# Fitting a helical minibinder to a bacterial single-stranded DNA-binding protein

The starting design is an 80-residue, three-helix minibinder that lies against a bacterial single-stranded DNA-binding protein, chiefly through helices 1 and 3. All structures and binding outcomes here are computer predictions, not measurements.

Target: MNKWIGIGRLVSDAELQFTAGKGTAVAKFKIAIDDGYGEHKKTDFIPIILWGKSAENLSSYLTKGTQVAVSGKISTRSWDKQDGTKGYATEITADMYGGIKLLGGKKNKSSSPFDGGNFEEDINPVDDGDCPF

Starting binder: GSEAEDAAELDMLIARSKDVYELMEAAKSKAEYRAALPLAEDLIRRYEALRKRRPYNEDIALFLRQAREMREDLEYEIAN

Helix 1 runs past the target's Thr19, Lys22 and Met96. Helix 3 crosses the strands bearing target Trp51, Arg77 and Thr93, and the loop before it meets target Asp80. Each candidate adds mutations to the running best and is compared with it.

## Around the target's Trp51 and Thr93

The first candidate combines Pro55Lys and Gln66Thr. Binder Pro55 makes a backbone hydrogen bond with target Asp80, while Gln66 hydrogen-bonds to target Trp51 and Thr93. If we introduce both, the prediction is much looser binding, with no reliable pose. The loop may lose stiffness, or threonine may reach too little.

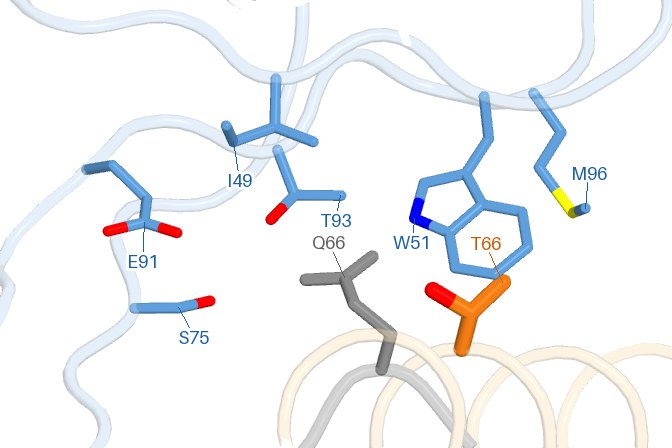
Gln66Thr near target Ile49, Trp51 and Thr93, with the old side chain gray, the new one orange and target residues blue. Each close-up shows one of several predicted models, with close polar atoms joined by dashes; the text follows the consensus of the predictions, so the two can differ.

Ser17Pro and Phe63Leu change binder residues that both rest against target Trp51. They may render the binder far less potent than the running best, and no clear pose emerges. Proline tends to disrupt helices, and leucine offers less packing surface.

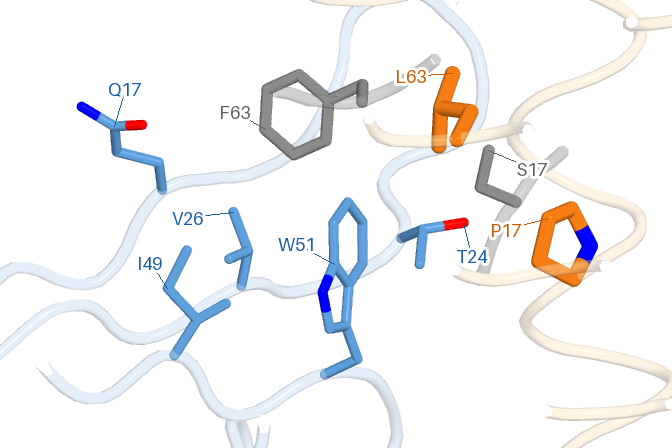
Phe63Leu and Ser17Pro beside target Gln17, Val26 and Trp51.

Next come Glu25Gly, Tyr33Phe and Gln66Leu. Binder Glu25 touches target Met96 and Tyr97, Tyr33 has no lasting contact, and Gln66 bonds to target Trp51 and Thr93. According to the prediction, the trio makes the binder much worse at holding the target. Its placement becomes uncertain, perhaps because glycine loosens helix 1 or leucine cannot replace glutamine's hydrogen bonds.

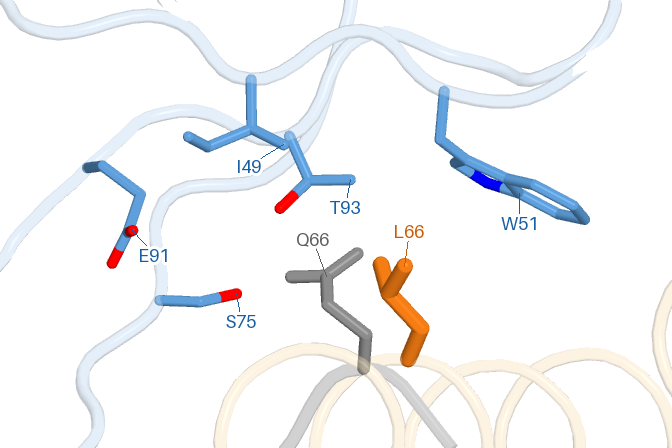
Gln66Leu among target Ile49, Trp51 and Thr93.

Glu25Asn revisits the contact with target Met96, alongside Asp59Trp, whose aspartate forms a salt bridge with target Lys28. Introduced into this binder, they are a large predicted setback, leaving no dependable pose. Trading a charge pair for a bulky ring could be responsible, as could shortening residue 25.

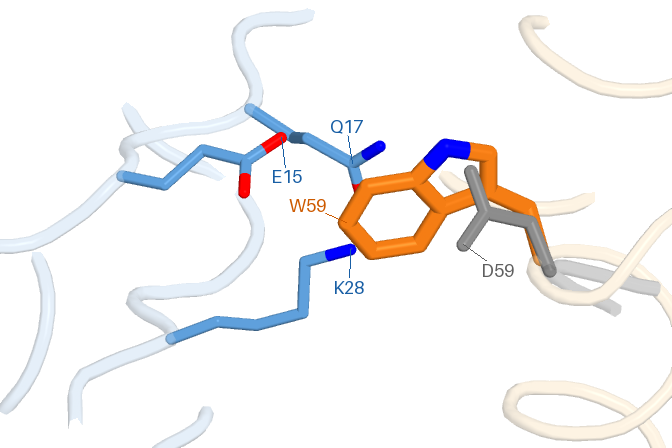
Asp59Trp, overlaid on the earlier pose, near target Glu15, Gln17 and Lys28.

Asp11Tyr and Glu69Tyr replace two binder acids. Asp11 has no steady partner, while Glu69 hydrogen-bonds to target Ser75 and Thr93. With both, we expect much looser binding. The pose is unresolved, and tyrosine may be too large for that polar patch.

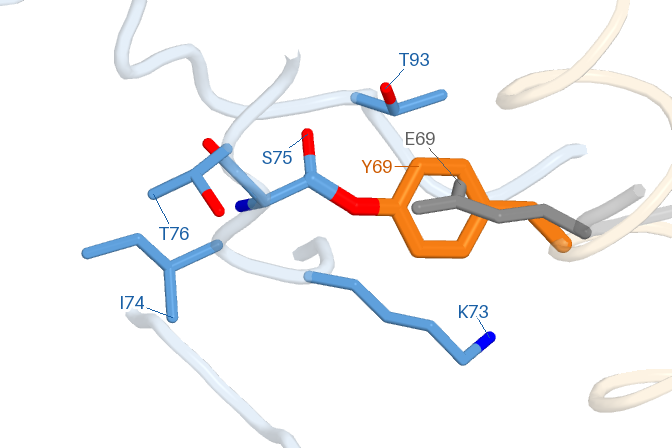
Glu69Tyr near target Lys73, Ser75 and Thr93.

## Helix 1 and the loop before helix 3

Ala15Asp changes a binder residue resting on target Thr19. Its companion, Arg65Gln, changes one that touches target Ser75 and bonds to the backbone of Thr76. The pair may render the binder more potent in the model, and becomes the running best. Asp15 hydrogen-bonds to target Thr19, Thr24 and the Lys22 backbone, while Gln65 only grazes target Thr76. The new bonds are a plausible cause, though removing a positive charge near target Arg77 could also help.

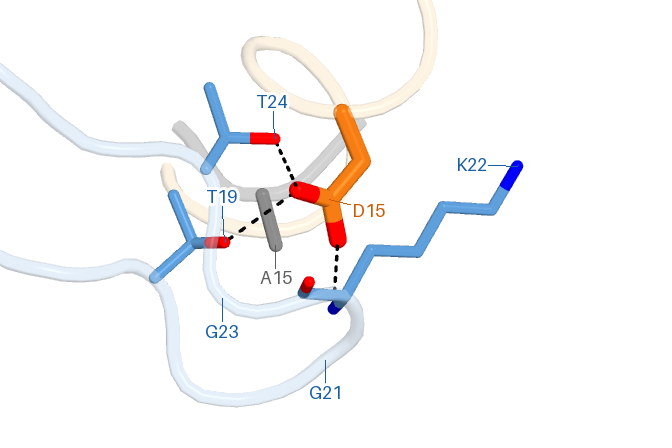
Ala15Asp beside target Thr19, Lys22 and Thr24.

Now consider Lys18Ile, Glu22Lys and Asp73Lys. Binder Lys18 pairs with target Glu56, Glu22 brushes target Tyr97, and Asp73 pairs with target Lys73. The prediction has this binder holding the target far less well. Ile18 packs against target Thr24, Trp51 and Gly52, but neither new lysine finds a steady partner. Losing the original salt bridges and adding positive charge near target lysines probably both cost something.

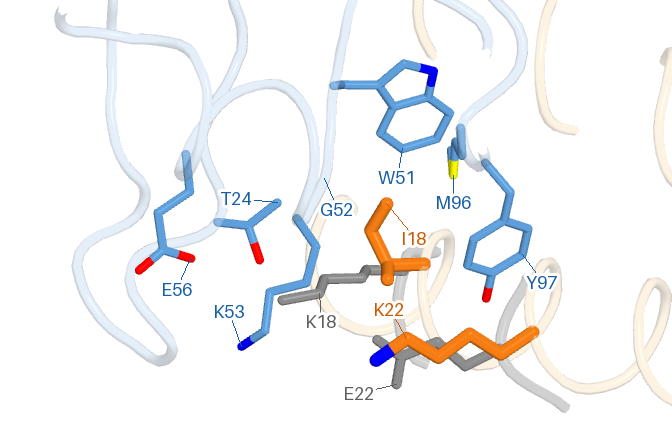
Lys18Ile and Glu22Lys near target Thr24, Trp51, Lys53 and Glu56.

Pro55Ala and Tyr56Ile alter the binder loop, where Pro55 meets target Asp80 and Tyr56 lies along target Asp80, Lys81 and Gln82. Together they are a predicted setback. The new residues keep the same partners, so the contacts do not explain the loss.

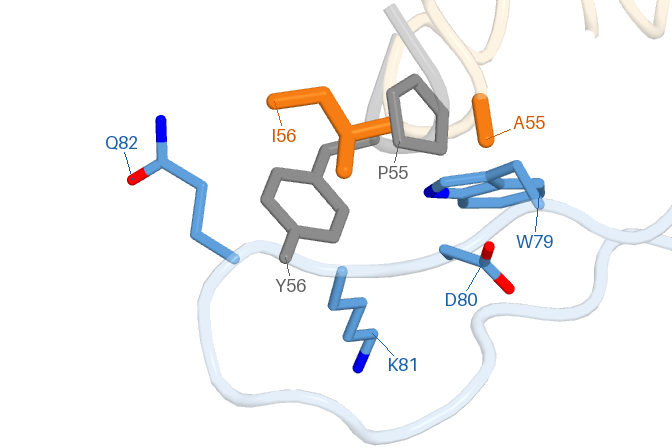
Tyr56Ile and Pro55Ala against target Trp79 through Gln82.

Ile14Thr and Tyr21Phe follow. Binder Ile14 sits on target Thr19 and Thr24, and Tyr21 on target Met96. If we introduce these, computed binding is much looser. Thr14 now touches target Thr19 and Trp51, while Phe21 reaches target Trp51, Thr93 and Met96. Packing persists and gives no clear explanation, although the missing tyrosine hydroxyl may matter.

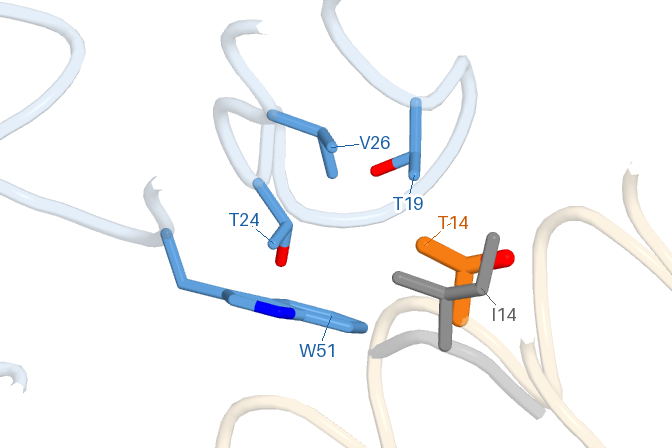
Ile14Thr near target Thr19, Thr24, Val26 and Trp51.

Lys18Glu reverses the binder charge paired with target Glu56, while Arg51Gln changes a residue bonded to the target's Ser78 backbone. Relative to the running best, they yield a binder predicted to be more potent, and both are kept. Glu18 forms a salt bridge with target Lys22 and hydrogen-bonds to target Thr24 and the Lys53 backbone. Gln51 retains the Ser78 bond, and binder Glu22 picks up target Lys53. An acid seems to suit this lysine-flanked patch, though the two mutations cannot be credited separately.

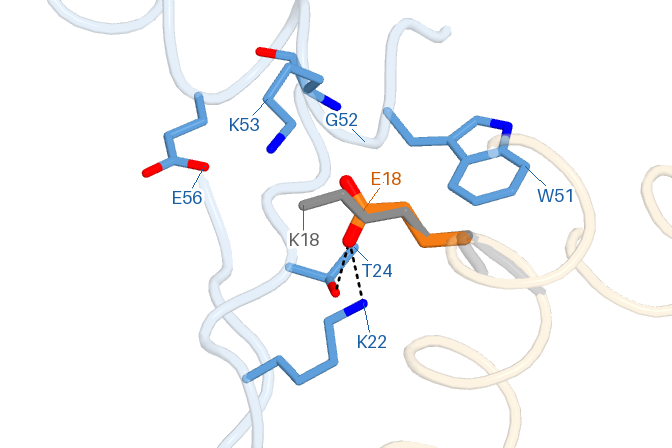
Lys18Glu among target Lys22, Thr24, Lys53 and Glu56.

## The aromatic contacts and their polar rim

Tyr21Gln and Phe63Val remove two binder rings, the first lying on target Met96 and Tyr97, the second on target Val26 and Trp51. According to the prediction, the binder becomes much worse at holding the target and has no settled pose. The smaller side chains probably leave this hydrophobic surface poorly covered.

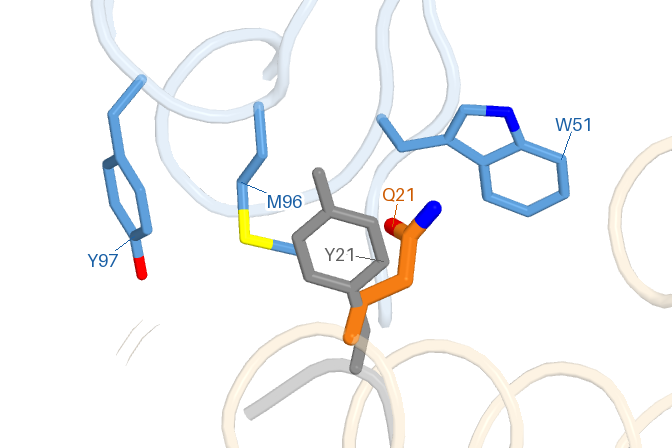
Tyr21Gln beside target Trp51, Met96 and Tyr97.

Glu58Arg and Asp73Trp act at opposite ends of helix 3. Binder Glu58 touches target Trp79 and makes a backbone bond to Arg77, while Asp73 pairs with target Lys73. The combination is a setback for modelled binding. Arg58 keeps those contacts but brings a like charge near target Arg77, and Trp73 has no stable contact. Both plausibly worsen the charge match.

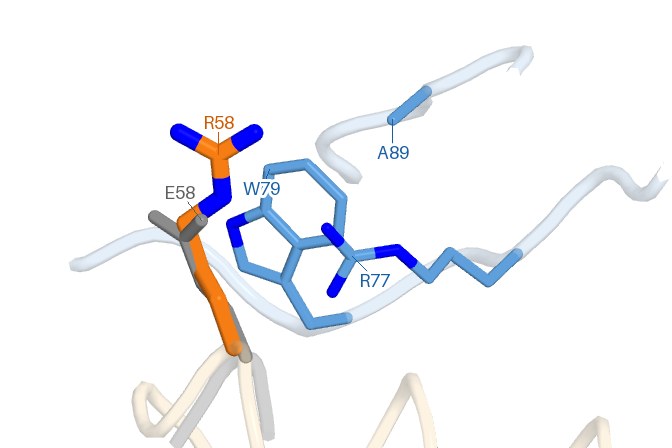
Glu58Arg near target Arg77, Trp79 and Ala89.

Glu18Asp, Tyr33Arg and Glu69Asp arrive together. Binder Glu18 engages target Lys22, Thr24 and Lys53, Tyr33 has no regular partner, and Glu69 bonds to target Ser75. With all three, we see tighter predicted binding, and this becomes the running best.

The pose shifts, and binder Asp11 and Ile14 leave target Thr19. Asp18 hydrogen-bonds to target Thr19, Thr24 and the backbone of Lys22 and Gly23. Asp69 bonds to target Ser75 and Thr93 and makes a backbone bond with Lys73, while Arg33 has no steady contact. The shorter acids may fit these polar sites more closely, but no mutation is tested alone.

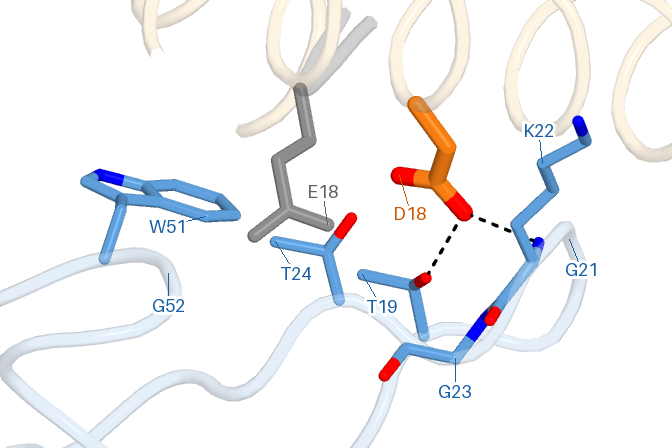
Glu18Asp beside target Thr19, Gly21, Lys22, Gly23 and Thr24.

## The middle of helix 3 and the end of helix 1

Leu62Asp and Phe63Gln make two binder positions polar. Both currently pack against target Trp51, with Leu62 also touching target Arg77 and Phe63 target Thr19. The pair is expected to leave the binder far less potent. Asp62 gains a salt bridge with target Arg77, but neither new residue touches Trp51. The charge pair apparently cannot make up for the lost hydrophobic packing.

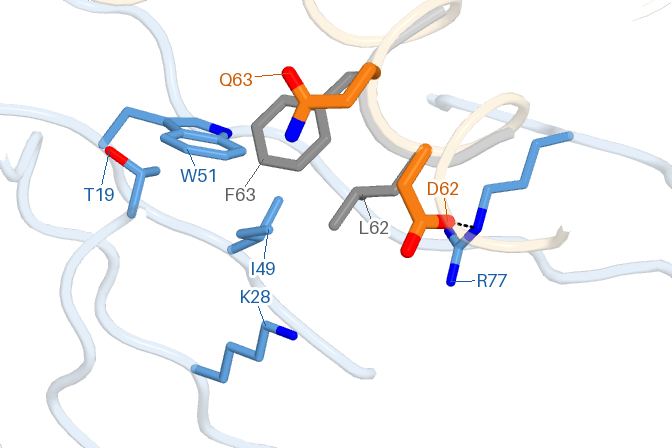
Leu62Asp and Phe63Gln near target Thr19, Trp51 and Arg77.

Tyr21Lys, Leu62Ala and Gln66Glu change binder residues that all touch target Trp51, with Tyr21 also bonding to its backbone. The prediction makes this binder much worse at holding the target, with no trustworthy pose. Less hydrophobic surface and more charge around the tryptophan are likely reasons.

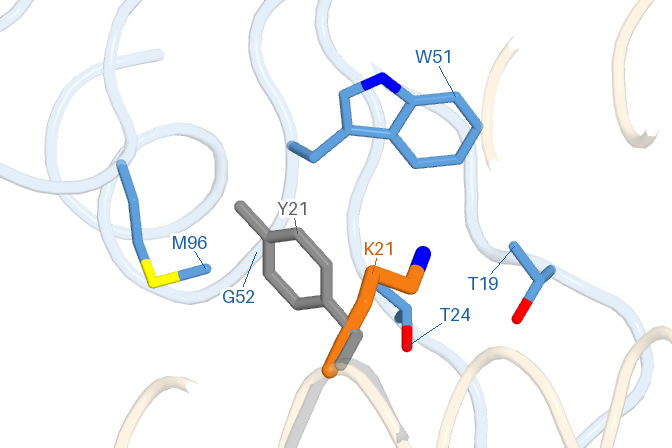
Tyr21Lys, overlaid on the earlier pose, near target Trp51, Gly52 and Met96.

Asp19Thr, Glu22Ile and Glu25Val remove acids from helix 1. Binder Asp19 pairs with target Lys22, Glu22 now has no steady contact, and Glu25 meets target Lys53, Met96 and Tyr97. Introduced together, they are a large predicted setback, and the pose is undetermined. Lost charge pairing may contribute, as may the strain that β-branched side chains put on a helix.

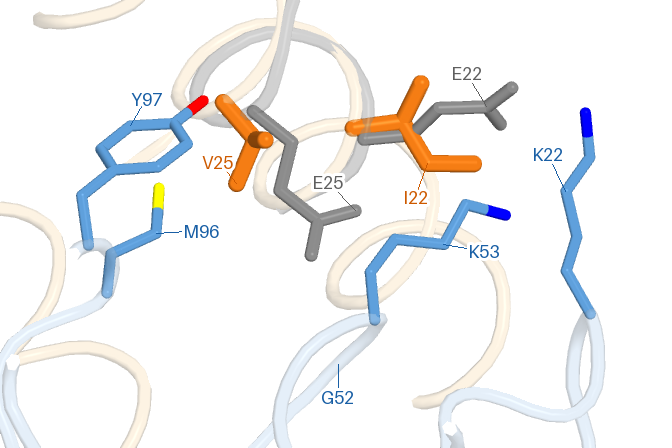
Glu25Val and Glu22Ile, overlaid on the earlier pose, near target Lys22, Lys53, Met96 and Tyr97.

## What this target wants from a binder

The best design carries Ala15Asp, Lys18Asp, Tyr33Arg, Arg51Gln, Arg65Gln and Glu69Asp. It is predicted to bind far better than the start, with a confidently modelled interface.

Final binder: GSEAEDAAELDMLIDRSDDVYELMEAAKSKAERRAALPLAEDLIRRYEALQKRRPYNEDIALFLQQARDMREDLEYEIAN

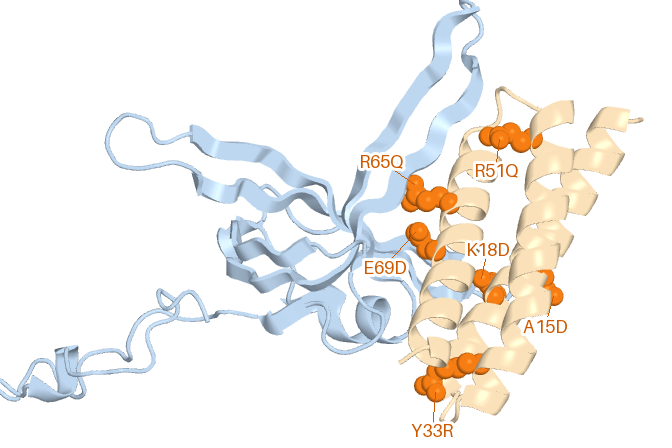
The final complex, with the target pale blue, the binder pale orange and side chains that differ from the start as orange spheres.

Because mutations always came in groups, the lessons for individual positions are inferences. The predictions favor a core of binder Tyr21, Leu62, Phe63 and Gln66 around target Trp51, with hydrophobic bulk at the first three and a long, neutral polar side chain at the last.

Around that core, they favor acids. Binder Asp18 and Asp19 serve the target's Thr19–Thr24 turn, Glu25 sits by target Lys53 and Met96, and Asp69, Glu72 and Asp73 gather around target Lys73. Asp15 comes from an improved candidate but is not among the final contacts. Glutamines suit binder positions 51 and 65, with Gln65 ultimately bonding to target Arg77 and Glu91. Binder Pro55, Tyr56 and Glu58 are best kept against target Trp79 through Gln82.

The predictions argue against shrinking or charging the core, putting bulky rings in place of the rim's acids, adding positive charge beside the target's lysines and Arg77, and placing proline or glycine within helix 1.